# Designing a minibinder for a GntR-family regulator

The target is a GntR-family transcriptional regulator from Alcaligenaceae.

Target sequence: MTQTLTPPDATPGTRPKRKLYEAVFEAIAVDILQGTLPTGSALPTDSALCTRFGVSRTVIREAIQHLSSVGLLDVRHGAGTYINGSRQWDLLDPQLLTMMGRTGTIGFVIDDLLDIRRMFEVEAATLAAKRATPDDIRALEALLVRMRDPATTEQEHVALNLEFHGLLVQASHNRILQGLREQLRGVLTVMMNARHRQADAEMRTVSTAMHQMILDSIRERRPDRAQAVMLAHIQGAERSLQHEPR

Starting binder: MRELFRDPEFTEGMRYFVQLFSSFLKNHGTPQTKKDARTFVRLMRELYPGDPEMQKLVDKLEAEI

Co-folded model of the target and the binder:
Amino acid sequence: MTQTLTPPDATPGTRPKRKLYEAVFEAIAVDILQGTLPTGSALPTDSALCTRFGVSRTVIREAIQHLSSVGLLDVRHGAGTYINGSRQWDLLDPQLLTMMGRTGTIGFVIDDLLDIRRMFEVEAATLAAKRATPDDIRALEALLVRMRDPATTEQEHVALNLEFHGLLVQASHNRILQGLREQLRGVLTVMMNARHRQADAEMRTVSTAMHQMILDSIRERRPDRAQAVMLAHIQGAERSLQHEPR
Amino acid sequence: MRELFRDPEFTEGMRYFVQLFSSFLKNHGTPQTKKDARTFVRLMRELYPGDPEMQKLVDKLEAEI
């Protein structure tokens, strides 16, 4: 049975200013990630893809080049284009990671991503205790005030938690950590939106206490304590993600 | 009660955090962290009423407030 390809988004007004090749890229990436286009199979010809998506050959070739650049396709001169297995995927590419999160296929690398998140978040808190400026500390304090506000909704609290961790990376004053977090922003957002248990009142109580202890450790210039509290915080979040259906 | 709080690995992490919180208050307690601790103690007693190990740890934390 031949499975159908994901059509590009044709809904007017919902995705203005998107390039056509991005829509084709996403549609084919979804099919590869979900197994509709199986590993080792041949991609349909350029002509067939042009017909199916209603786009020019130039748009198809741009999409294929992008899919190849992230490791999803193997373009073989004179022999066609084939679907790569996951061993070939560029797991540091932010667009691929975002697509894996959106398609529910992130579980393949979720433990690896959690290891990396733990490493950079804990180090960011440690460095912030050494390097945070008074302005950094004031910004973190302002976020905690909002997190404690009874009017803050569960969805707002999730967003504030993400922002708090972003400010810690900023306050670390390590440009490499800042760049790494920015590269992972899309997948971190998808993971945070799936983490509905942190929005619960019980988890807000625990998380708020941990954020306060991290901030106090930064104020007191105690990197050892900032490290310990952040590690406990991240490990709790990891267990929540690892034990929930995705 | 939330299923996450029944997970054995998560519960072990919570026991560790109760101990960390106790140590934090003993060495550096601010008015805000003491308020947080009171709220947290109430929560841990509600979530883990049948866990004697947890309740002993929570008793120690409460004594630091």

All structures and binding effects here are computed predictions that experiments would have to confirm.

## The patch around target D216 and E220

The first design makes the replacement T30S in the starting binder, our initial reference, and the predicted effect is positive. In the loop before helix 3, T30 only grazes target D216, whereas serine forms a hydrogen bond with it. Losing the methyl group may let the hydroxyl turn toward the carboxylate. Binder F17 also gains contact with target V206. This design becomes the reference.

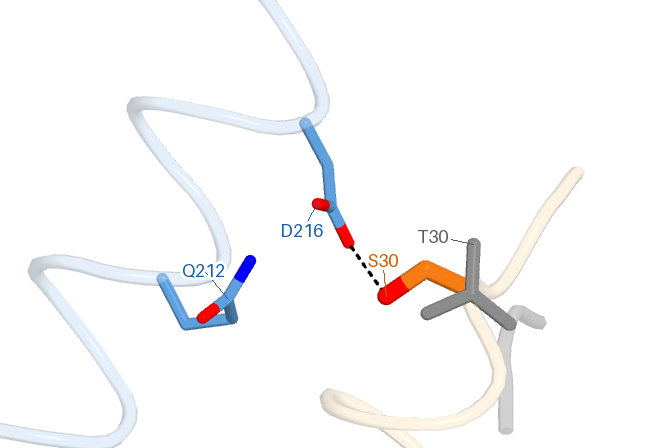
T30S beside target Q212 and D216, with the old side chain gray, the new one orange and target residues blue. Dashes in these pictures mark polar contacts in a single prediction; the text goes by what most predictions agree on, which may be fewer bonds.

F10Y+F24Y+T33A has a positive predicted effect. On helix 2, Y24 keeps the packing against target M213, D216 and R225, trades V229 for E220, and hydrogen-bonds to both acids. Y10 exchanges target M203 for R239, while A33 on helix 3 gives up threonine's hydrogen bond to D216. Binder D7 also engages target R239 and H243. Tyrosine plausibly suits a hydrophobic patch with an acidic rim, but no replacement can be credited alone. All three enter the reference.

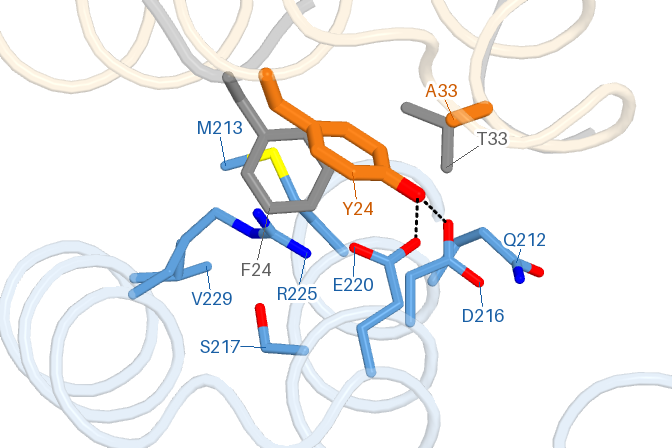
F24Y and T33A among target residues including M213, D216, E220 and R225.

## Helices 2 and 3 across the central surface

For F21L+Q32E+T39P, the predicted effect is strongly negative, and the reference stands. There, F21 on helix 2 covers target A209 and M213, while on helix 3 Q32 meets target R148 and Q212, and T39 brushes T205. The variant cannot be placed reliably on the target. A smaller hydrophobic side chain or a helix-breaking proline could be responsible.

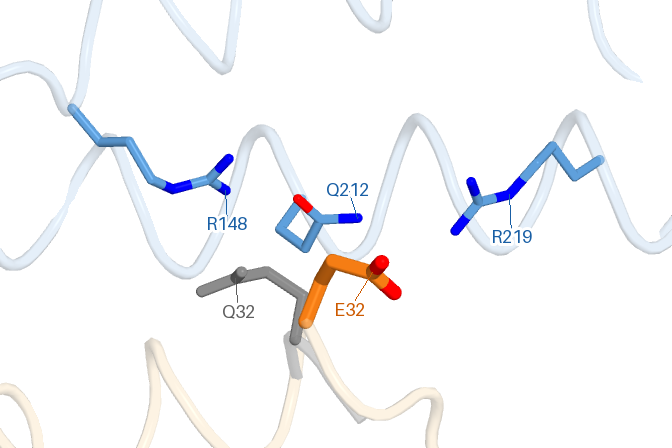
Q32E with target R148, Q212 and R219.

F17L alone has a strongly negative predicted effect and is dropped. From the middle of helix 2, F17 rests against target A209, M210 and M213, but with leucine no dependable binding arrangement emerges. Hydrophobicity alone is apparently insufficient: these methionines may need the particular size and flat shape of a phenyl ring.

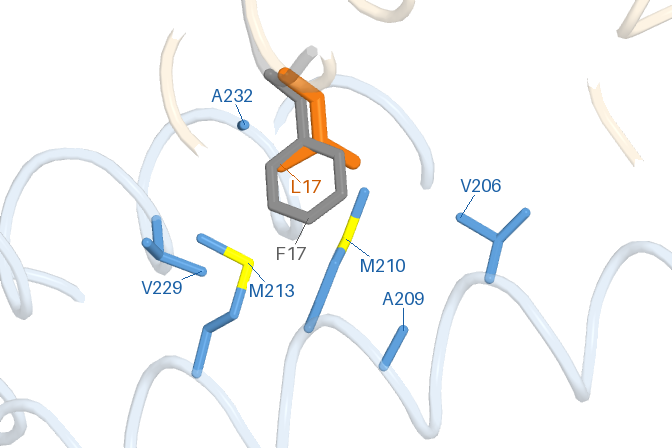
F17L amid target residues including A209, M210 and M213.

The predicted effect of R2D+Y16M+L43N is sharply negative, so none is kept. In the reference, R2 on helix 1 forms a salt bridge with target E202, L43 on helix 3 lies against E202 and T205, and Y16 skims target A228. The variant's placement is uncertain. Aspartate could repel E202, and asparagine offers less nonpolar surface than leucine, but their contributions cannot be separated.

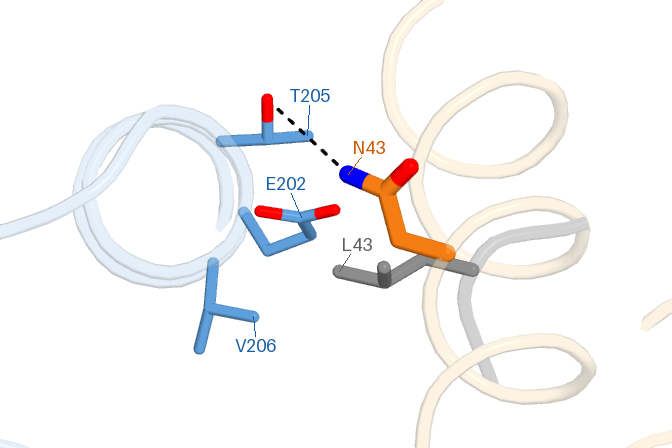
L43N near target E202, T205 and V206.

With Y16F+Y24N, the predicted effect is strongly negative, leaving the reference unchanged. Y16 has little contact to lose, whereas Y24 spans target M213, D216, E220 and R225. No trustworthy pose remains to inspect, but Y24N is the likelier cause, since asparagine has neither tyrosine's reach nor its ring.

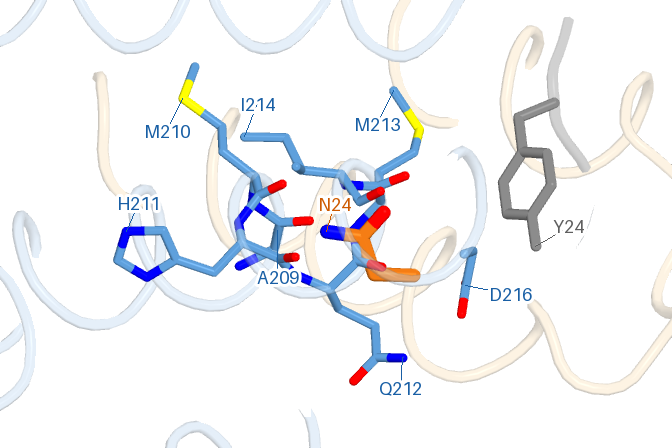
Y24N, with the variant laid onto the earlier pose, near target residues including Q212, M213 and D216.

## Around target R239 and the edges of the interface

L4I+Y10F+Y16T is neutral in its predicted effect and is not adopted. On helix 1, I4 retains target R239, S240 and H243 but loses M203, which F10 picks up. T16 loses the faint contact with target A228, and binder H28 gains a hydrogen bond to target E220. Unless opposing effects cancel, neither the Y10 hydroxyl nor the Y16 ring seems essential.

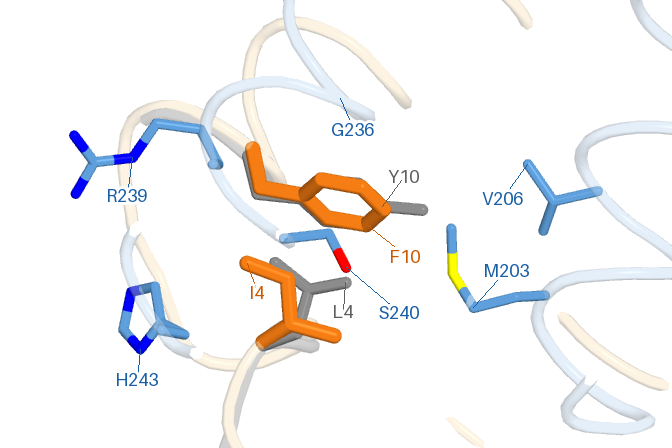
L4I and Y10F with target residues including M203, R239, S240 and H243.

M1T+E9Y+L47Y brings a large negative predicted effect and is set aside. On helix 2, Y9 still lies against target R239 but cannot form glutamate's salt bridge. T1 has less contact with target Q198 than methionine, and position 47 hardly reaches target E202 either way. Binder F5, F17 and Y24 also lose interactions, although D7 and H28 gain some. The missing charge pair is a plausible cause that this design does not isolate.

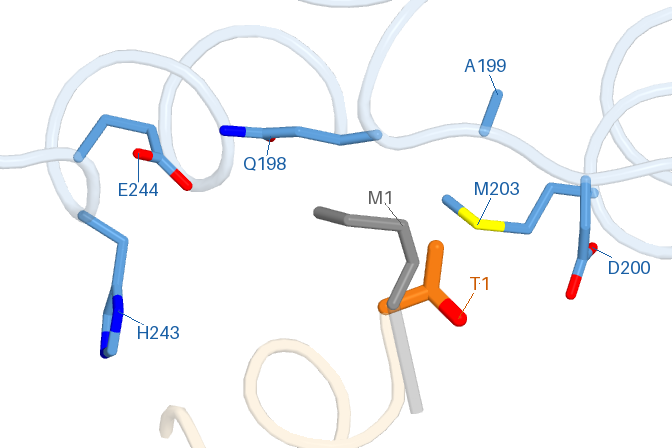
M1T beside target residues including Q198, D200 and M203.

Next comes L4E+D7Q+D36L, whose predicted effect is strongly negative, so the reference holds. L4 normally sits against target M203, R239, S240 and H243. D7, in the first loop, pairs with target R239, and D36, on helix 3, with target R148. The variant has no reliable placement, perhaps because it puts charge at a packing position while neutralizing both arginine partners.

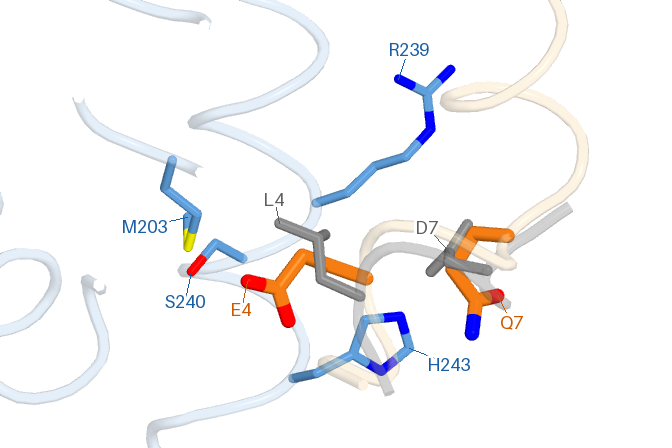
L4E and D7Q with target M203, R239, S240 and H243.

For G13I+H28S, the predicted effect is positive. Neither original residue holds a steady contact in the reference. Now I13 reaches from helix 2 to target A232 and Q235, and S28 in the loop hydrogen-bonds to target E220, although binder Y24 stops packing against that glutamate. Isoleucine may fill space that glycine leaves empty, while serine supplies another small donor near the acids. Either or both could help, and the pair joins the reference.

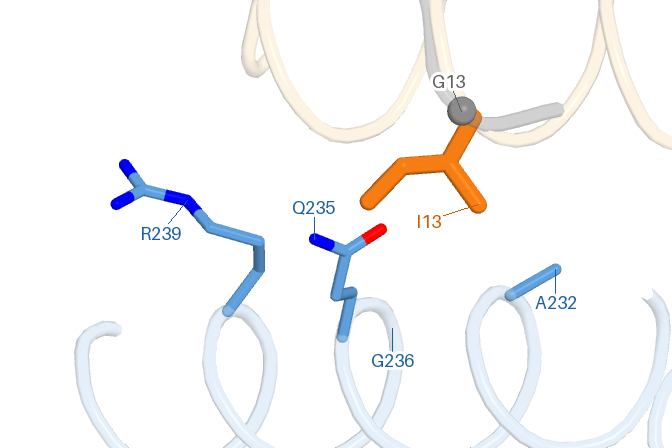
G13I facing target A232, Q235, G236 and R239.

On its own, E9G has a strongly negative predicted effect and is discarded. Glutamate's packing and salt bridge with target R239 dwindle to a glancing touch, and binder S28 loses its bond to target E220. Glycine may also loosen helix 2. Since the earlier design with Y9 keeps the packing yet fares poorly, the negative charge probably matters here.

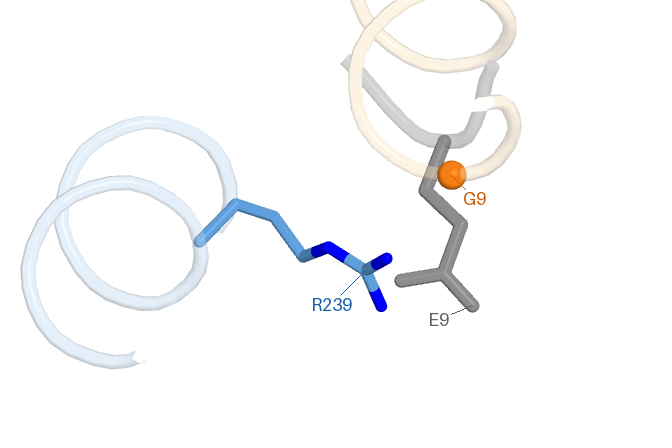
E9G beside target R239.

## Target R148 and the hydrophobic face

The predicted effect of E3H+D36L is negative, and neither replacement is retained. Position 3 only brushes target H243 before and after. L36 lies against target R148, T208 and Q212, but aspartate's salt bridge to R148 and its contact with A209 are gone. The added packing, including binder F5 on target V206, seems a poor substitute for the charge pair.

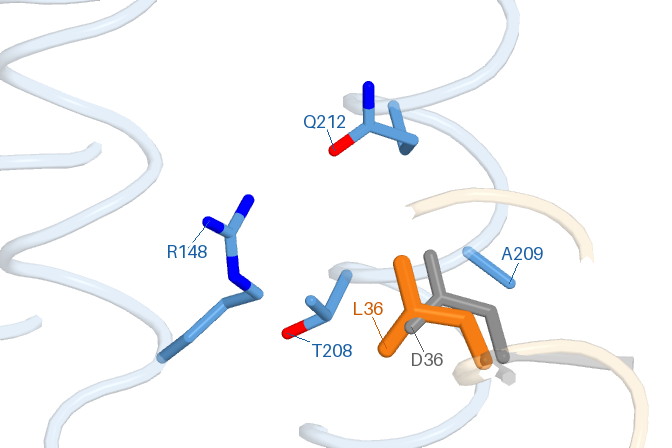
D36L among target R148, T208, A209 and Q212.

M1P+L20I+Q32E gives an essentially neutral predicted effect, and the reference stays. P1 loses target D200 and M203, I20 on helix 2 keeps target A228 without V229, and E32 keeps target Q212 without R148. These lost contacts appear dispensable. The tolerance of Q32E here also points toward F21L or T39P as the trouble in their earlier combination.

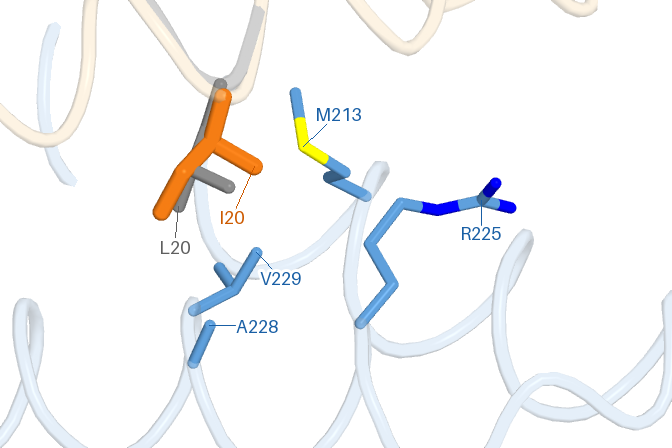
L20I with target M213, R225, A228 and V229.

F17W produces a strongly negative predicted effect and is not kept. The binder adopts a different pose, in which tryptophan retains target M210 but leaves A209 and M213. It instead meets target M203, V206, S207, A232, H233 and G236, and hydrogen-bonds to the A232 backbone. Broader contact need not mean a better fit: the larger ring probably cannot occupy phenylalanine's place without displacing the binder.

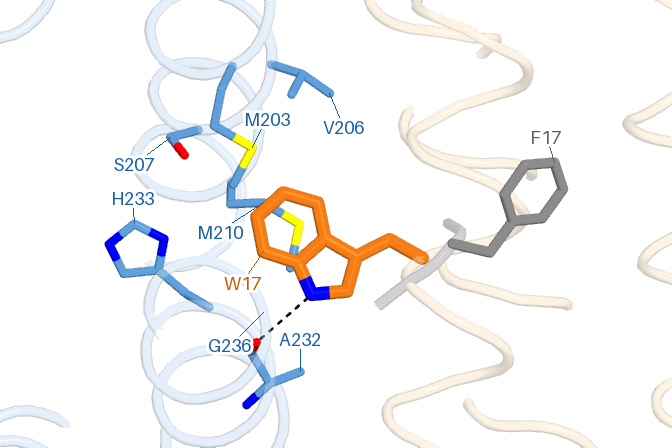
F17W, with the old binder laid onto the new pose, among target residues including V206, M210, A232 and H233.

With L4E+D36P+F40D, the predicted effect is heavily negative, and the design is rejected. In the reference, L4 contacts target R239, S240 and H243, D36 pairs with target R148, and F40 covers target V206. The new contacts are too uncertain to read. Proline may distort helix 3 as it removes the salt bridge, and acids are unlikely substitutes for hydrophobic side chains. Both designs containing L4E fare poorly, but neither tests it alone.

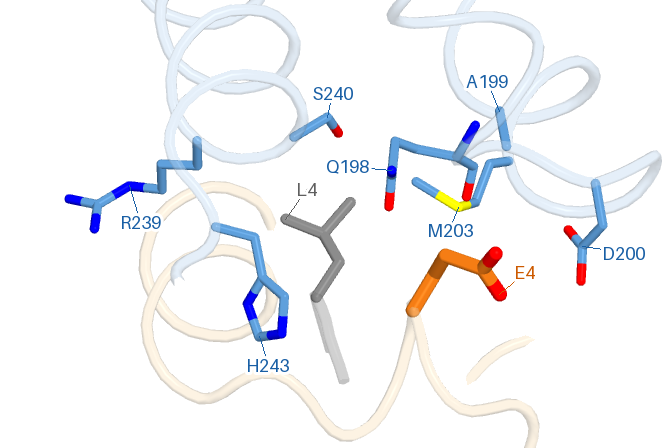
L4E near target residues including M203, R239, S240 and H243.

## The whole interface

The best design carries F10Y+G13I+F24Y+H28S+T30S+T33A. Relative to the start, the predicted effect is strongly positive, and the interface is modelled with confidence.

Final binder: MRELFRDPEYTEIMRYFVQLFSSYLKNSGSPQAKKDARTFVRLMRELYPGDPEMQKLVDKLEAEI

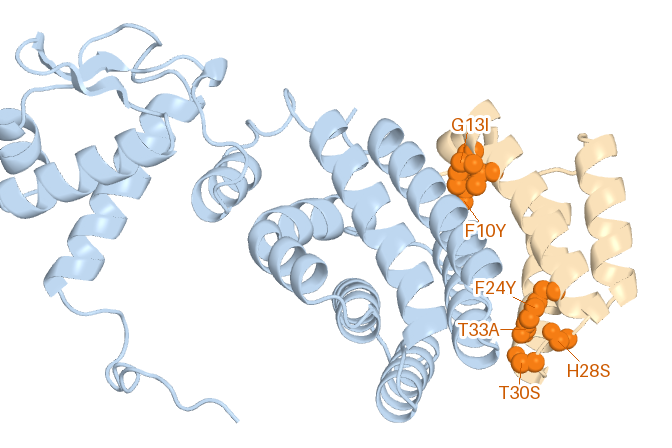
The final complex, with the target pale blue, the binder pale orange and side chains that differ from the start as orange spheres.

The predictions favor a closely fitted hydrophobic face on helix 2. The clearest requirement is binder F17 against target A209, M210 and M213, where both leucine and tryptophan fare much worse. Binder I13, L20 and F21, with F40 and L43 on helix 3, extend the packing, although the evidence for them comes from combined replacements.

Around that face, the predictions favor complementary polar groups: hydroxyls at binder Y24, S28 and S30 for target D216 and E220, acids at binder D7 and especially E9 for target R239, and binder D36 for target R148. Binder positions 1, 16 and 32 appear more forgiving, as do conservative replacements at 4, 10 and 20. The changes to avoid are resizing F17, removing the acids that pair with arginines and, less certainly, putting proline within helix 3 or small polar or charged residues at the main packing positions.